# Editing a minibinder against a FeoA-like domain

The binder covered a patch where a helix of the target lay beside an exposed strand, with nonpolar side chains in the middle and charged ones around the rim. The target was a ferrous iron transporter FeoA-like domain-containing protein from Bacillota, and the binder was a 75-residue minibinder.

Target sequence: MIKEVKLDEVEIKSKVKVLGIAKESKVRRKIMDMGIVRGTEIYIEGKAPMGDPIALRLRGYSLSLRKSEARDIMVELI

Starting binder sequence: GPPPIFIDLDASRESVERFRRIGEEHAQSESQREAAFRLARALARDEGGTLKVRVRLVRDADGRLVIDELEAYFQ

Modelled complex:
């Protein structure tokens, strides 16, 4: 049973696998161009004190997303 | 030790070309080279200009500049 959650809801220092990106996301194409697609593994490095932005680690680089952008990315904990 | 060098890159043609060279010349692994190539392509496709990349370069033990960190963010 897959437990799907939004990326912005994931606890820091967790590792997740991408299930999909919301079609209505304003940054969907840009996120996909950076290699965030179904199956991509992401590590949540941290969050700023306000919970925004969220620091992610992808293989080879770091990406900072706003909470509103991260909530468009559906993931499962791994 | 010597201080790191930061290079800030945007979607301009000049930045994309510079970033490709940085990836070719300074990546420490195939995985890092692939990451740099992917980010350079994402910059090239960013018609809105909201994507920014910062590269951190450091000198290794042989004095060569190498990529230490690749950071991307929307602005």

Every statement about binding rests on a prediction, with both structures and outcomes computed rather than measured.

In the starting model, the binder's third strand paired with the target's strand through backbone hydrogen bonds to S62 and S64. The binder's second helix lay across target D33, M34, G35, G60 and Y61. Each round edited the best design so far, called the baseline, and was compared with it.

## Round 1: A42→S/L51→I

Predicted binding was weaker with A42→S in the second helix and L51→I in the second strand. The serine replaced alanine's packing against target D33 with a hydrogen bond to its backbone. The isoleucine only grazed target M34, and binder R38 lost that methionine too. Poorer coverage of M34 may have outweighed the new bond, and the starting design remained the baseline.

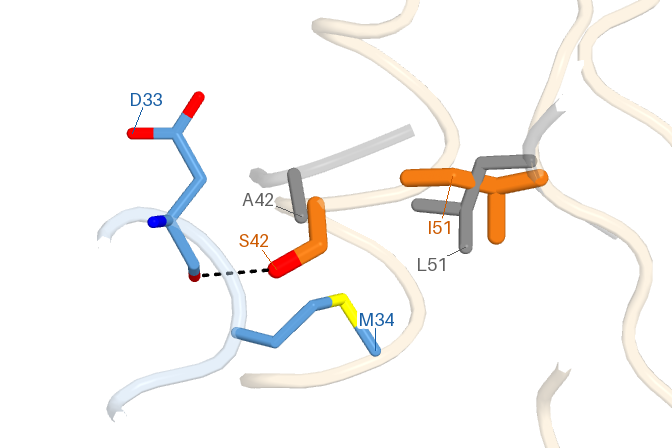
A42→S and L51→I beside target D33 and M34, with old side chains in gray, new ones in orange and target residues in blue. These views use one predicted model apiece and draw its polar contacts as dashes; only those that persist from model to model count as bonds in the text.

## Round 2: T50→D/A72→W

The loop edit T50→D and the third-strand edit A72→W made the design far less likely to bind, by the model. T50 had skimmed target K30, while A72 had rested against target Y61 within the strand pairing. The variant could not be placed reliably. Tryptophan may have been too bulky for alanine's space, though its effect was not isolated.

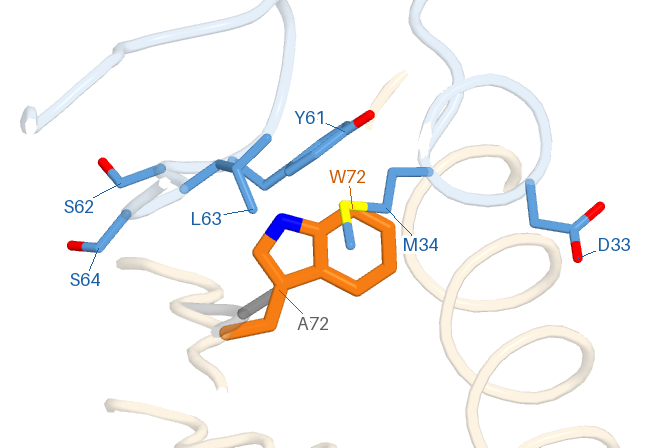
A72→W with target M34, Y61 and neighbouring residues.

## Round 3: L39→A/E71→D

With L39→A in the second helix and E71→D in the third strand, the variant was expected to be a much weaker binder. No dependable complex emerged. L39 had leaned on target Y61, whereas E71 had hardly reached target S62, so losing leucine's nonpolar surface seemed the likelier cause.

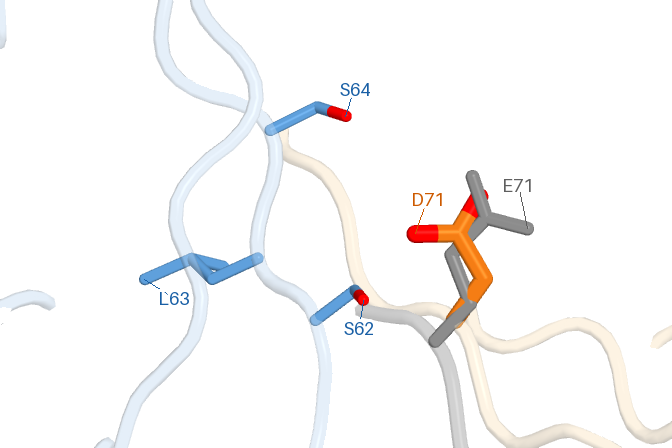
E71→D beside target S62, L63 and S64.

## Round 4: L51→M/E69→V

The binder strand edits L51→M and E69→V left predicted binding far weaker. Leucine had covered target M34, and the glutamate had formed a salt bridge with target R57. Methionine is more flexible than leucine and valine cannot pair with a charge, but the variant's placement was too uncertain to show what mattered.

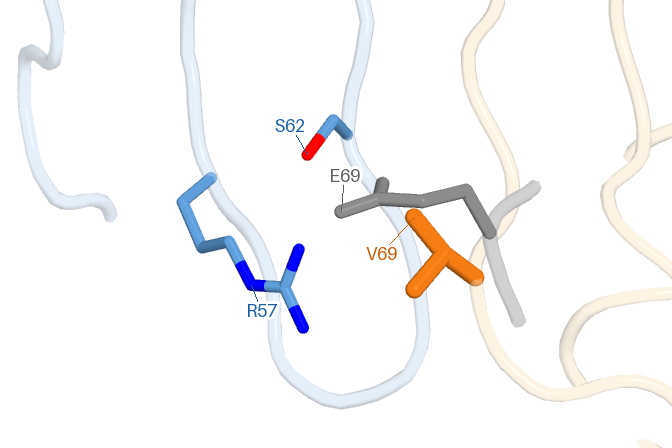
Binder E69→V near target R57 and S62.

## Round 5: L51→H/Y73→R

Combining L51→H with the third-strand edit Y73→R made binding much less likely, by the model. Y73 had only brushed target L63 and S64, while L51 had sat against target M34. A polar histidine plausibly suited that methionine poorly, although there was no trustworthy bound structure to check.

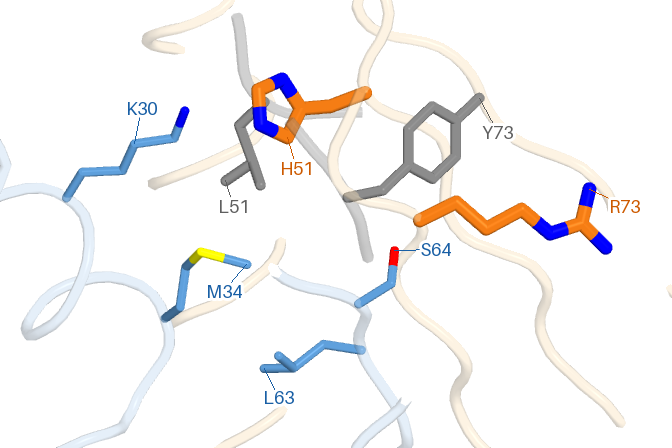
L51→H and Y73→R with target K30, M34, L63 and S64.

## Round 6: R45→K/E69→H

After R45→K in the second helix and E69→H in the third strand, predicted binding was about the same. Lysine kept arginine's salt bridge to target D33 and stayed near the like-charged target R29. Histidine exchanged the salt bridge to target R57 for a hydrogen bond to target S62. The pair appeared tolerated but was not carried forward.

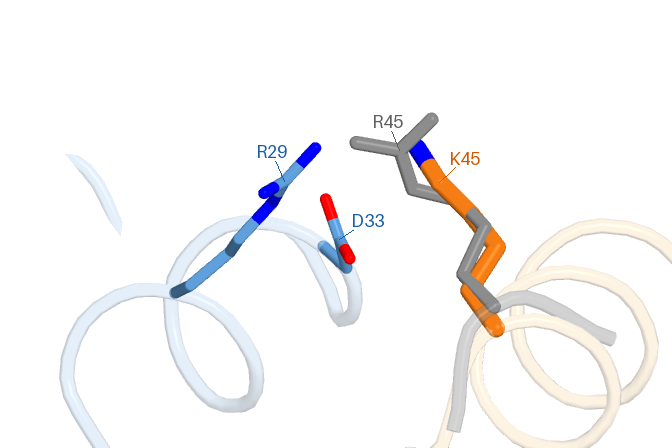
R45→K beside target R29 and D33.

## Round 7: R45→Q/F74→Y

R45→Q, together with F74→Y in the third strand, gave a design expected to bind far more weakly. The model settled on no reliable arrangement. Glutamine removed the charge that had paired with target D33, and tyrosine added a hydroxyl where phenylalanine had nestled among target K30, M34 and L65. Either could have been costly.

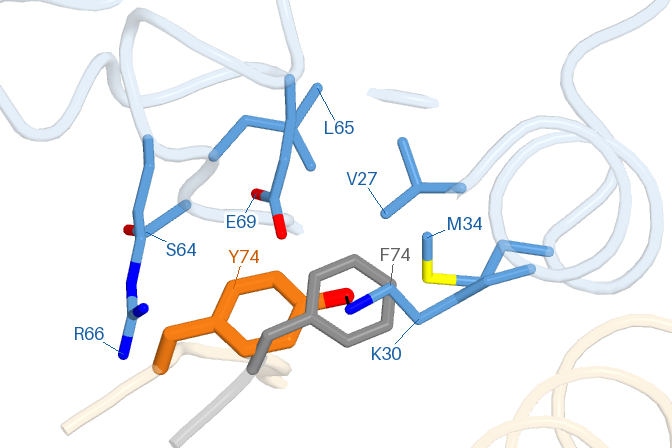
F74→Y amid target residues including V27, K30, M34 and L65.

## Round 8: A35→M/R38→N

Two second-helix edits, A35→M and R38→N, weakened predicted binding sharply. Methionine kept alanine's contact with target G60 and also reached target R59. Asparagine, however, lost arginine's contacts with target M34 and G35 and scarcely met R59. The long arginine side chain may have supplied coverage that a short amide could not.

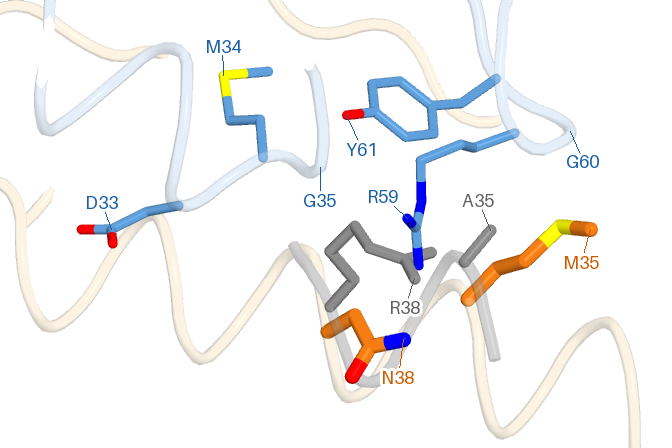
A35→M and R38→N with target M34, G35, R59, G60 and their neighbours.

## Round 9: L70→S/F74→N

The model rated the design carrying L70→S and F74→N, both in the third strand, less likely to bind. The binder sat differently on the target. Position 70 gave up target Y61 and its backbone pairing with S62 for a backbone hydrogen bond to target R57, and N74 held no lasting contact. The two nonpolar side chains had probably helped keep the strand in place.

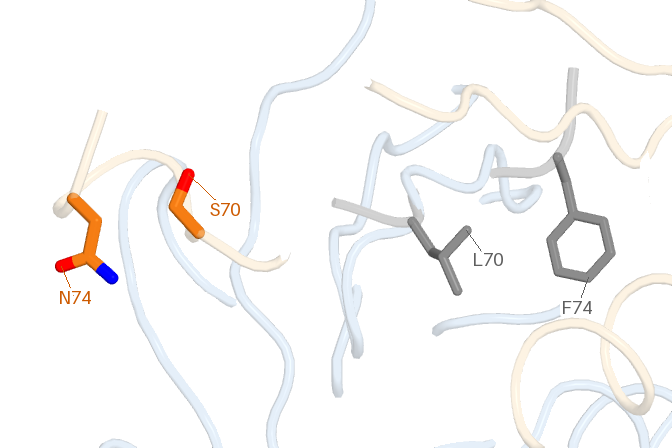
L70→S and F74→N, with the earlier binder laid onto the variant's pose and no target residue near enough to draw.

## Round 10: A35→R/L39→R

Predicted binding fell steeply with A35→R and L39→R in the second helix. The original residues had lain against target G60 and Y61, respectively, and the variant had no credible docked position. Two long, positive side chains may have crowded this patch or been repelled by target R59. The baseline was still the starting design.

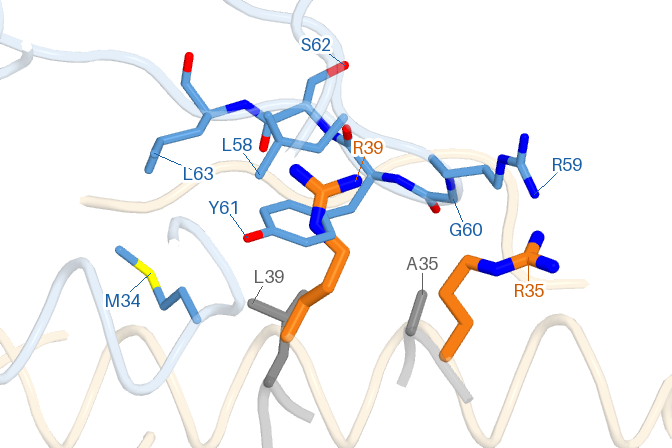
A35→R and L39→R laid onto the earlier design's pose, near target M34, R59, G60 and Y61.

## Round 11: E69→K/L70→I

With the third-strand edits E69→K and L70→I, predicted binding was far stronger. Lysine lost the salt bridge to target R57 and found no steady partner. Isoleucine kept leucine's contact with target Y61 and its backbone bond to target S62, while binder A35 newly reached Y61.

Isoleucine is branched near the backbone and favors strands, so it may have steadied the pairing. The contacts alone did not explain so large a gain, and neither edit was tested separately. Both entered the baseline.

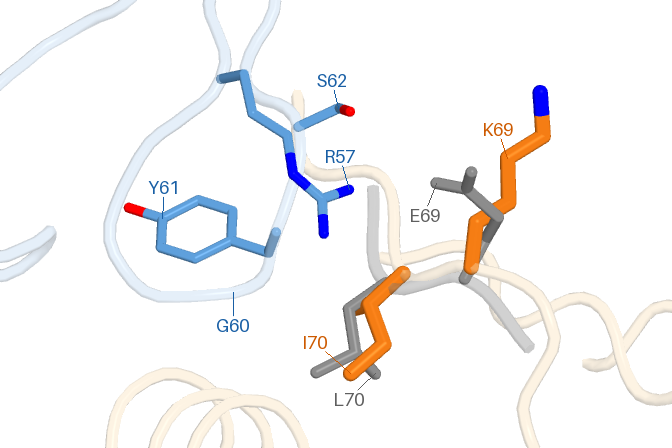
Binder E69→K and L70→I beside target R57, G60, Y61 and S62.

## Round 12: R38→E/A72→I

The variant with R38→E and A72→I was expected to be a much weaker binder than the new baseline. Glutamate formed a salt bridge with target R59 in place of a like-charge encounter, but gave up target M34 and G35. Isoleucine kept the strand bonds and added target M34 and L63. Meanwhile, binder A35 lost target G60 and Y61, and binder R45 no longer pressed against target D33. Extra bulk at 72 may have displaced the helix, or the missing arginine may have loosened it.

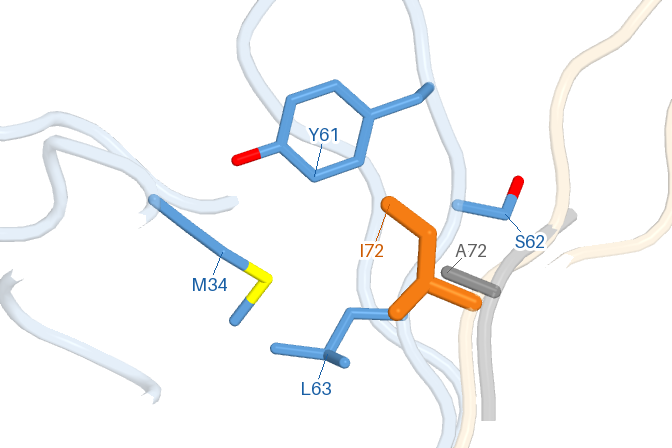
A72→I among target M34, Y61, S62 and L63.

## Round 13: R45→W/A72→M

By the model, R45→W and A72→M made binding far less likely. Tryptophan lost the salt bridge to target D33 with nothing steady in return. Methionine reached target M34 and L63 but lost Y61 and the backbone bond to S62, and binder R38 came away from target G35 and R59. Once again a larger residue at 72 accompanied lost helix contacts, though the missing charge could also have been responsible.

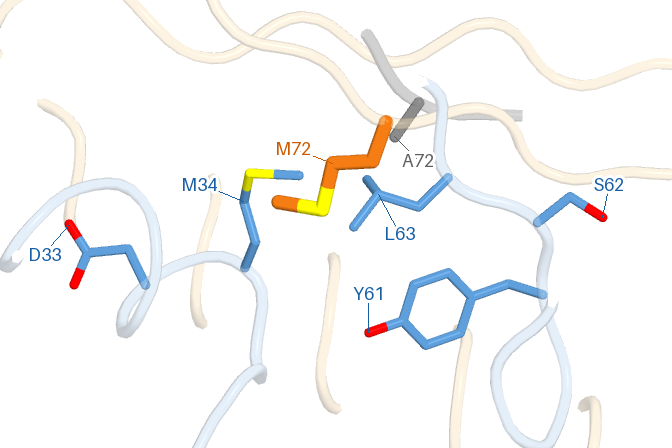
A72→M with target D33, M34, Y61, S62 and L63.

## Round 14: A11→S/F74→L

The loop edit A11→S and the strand edit F74→L left predicted binding essentially unchanged. Position 11 had no stable target contact in either form. Leucine retained phenylalanine's contacts with target K30, M34 and L65 and added target E69, suggesting that a sizeable aliphatic side chain could stand in for the ring. The baseline was kept.

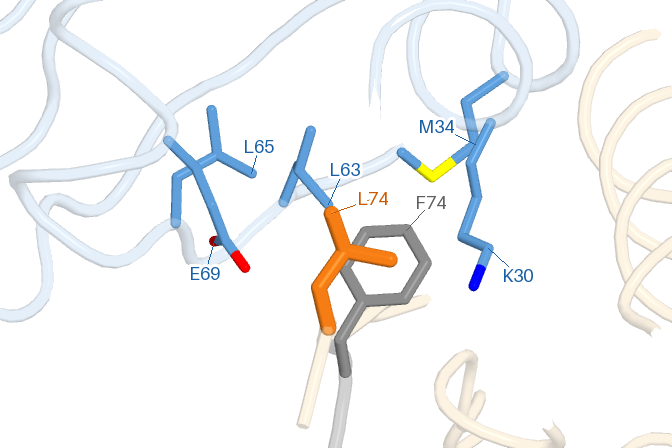
F74→L among target K30, M34, L63, L65 and E69.

## Round 15: I70→R/A72→E

Introducing I70→R and A72→E into the third strand made predicted binding much weaker. Both original residues had touched target Y61 and paired with the target's backbone, and the variant could not be docked with any certainty. Burying charged groups against this aromatic surface would probably have been costly.

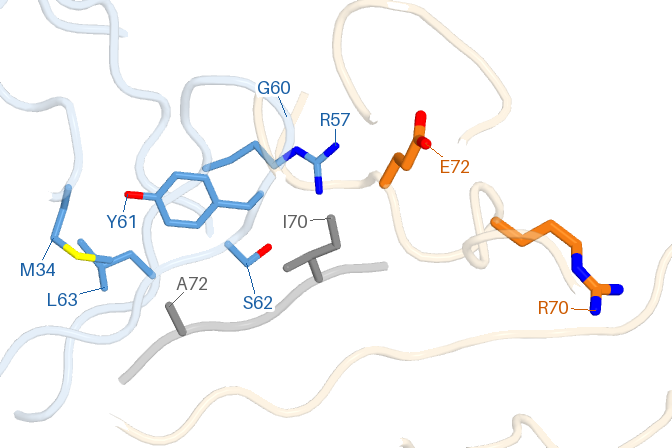
I70→R and A72→E laid onto the earlier design's pose, near target M34, R57, Y61 and S62.

## Round 16: E71→R/Y73→N

The third-strand pair E71→R and Y73→N was about as likely to bind as the baseline, by the model. Before and after, position 71 only skimmed target S62, and position 73 target L63 and S64. Side chains alternate along a strand, so these two probably faced away from the packed surface. Neither edit was retained.

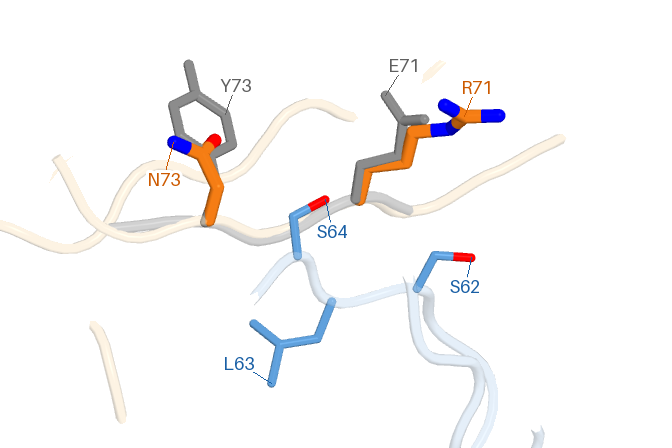
E71→R and Y73→N beside target S62, L63 and S64.

## Round 17: I70→V/F74→V

I70→V and F74→V produced what was expected to be a far weaker binder. V70 preserved the contacts with target Y61 and S62. V74 lost target K30 but kept M34 and L65, adding target E69 and a backbone bond to target S64, which binder Y73 also met more closely. These contacts did not readily explain the drop, though the smaller valines may have filled the interface less completely.

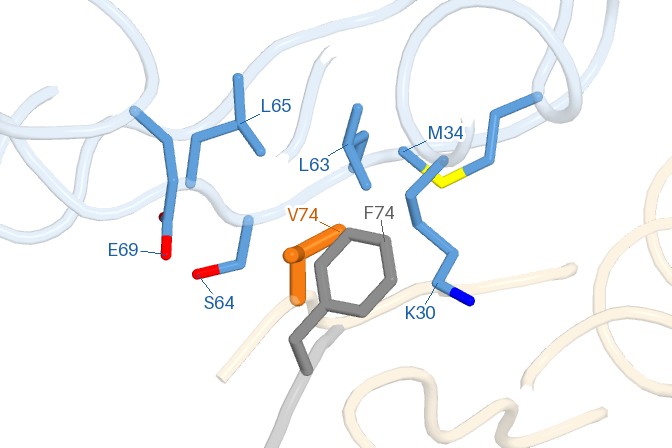
F74→V with target residues including K30, M34, S64 and L65.

## Round 18: S31→E/G48→D

Predicted binding was stronger with S31→E in the second helix and G48→D in a loop. Glutamate lay against target R59 and G60, which serine had hardly reached, while binder R38 stopped packing against R59. Aspartate made a salt bridge with target K30, where glycine had offered no steady contact. Both acids plausibly suited the positive rim, though their contributions were not separated. Both were carried forward.

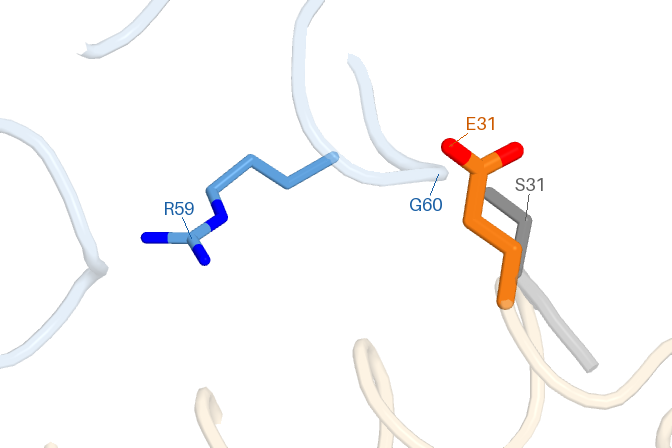
S31→E beside target R59 and G60.

## The resulting design

The best design overall carried S31→E/G48→D/E69→K/L70→I. Its predicted binding was far stronger than that of the start, and its interface was modelled with confidence.

Final binder sequence: GPPPIFIDLDASRESVERFRRIGEEHAQSEEQREAAFRLARALARDEDGTLKVRVRLVRDADGRLVIDKIEAYFQ

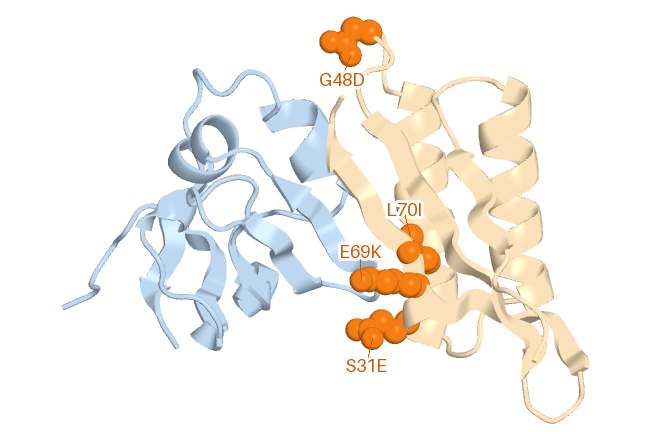
The whole final complex, with the target in pale blue, the binder in pale orange and the side chains that differ from the start as orange spheres.

## What this target wants from a binder

The predictions favored a binder strand paired with target S62 and S64 and carrying closely fitted nonpolar side chains. That meant isoleucine at 70 and a small alanine at 72 against target Y61, with phenylalanine or leucine at 74 near target K30 and L65. Binder A35, R38, L39 and L51 completed the cover over target M34, G60 and Y61.

At the rim, the predictions favored arginine or lysine at binder position 45 for target D33, and acids at 31 and 48 near target R59 and K30. Binder D46 and T50 also engaged K30 in the final model. Binder positions 71 and 73 appeared permissive, and the salt bridge from binder position 69 was dispensable.

Because edits came in pairs, the cautions remain inferences. The predictions disfavored enlarging 35 or 72, replacing R38, L39 or L51, removing the positive charge at 45, and putting polar residues or a pair of valines at 70 and 74. Added contacts were no guarantee of stronger predicted binding, particularly when existing packing was lost in exchange.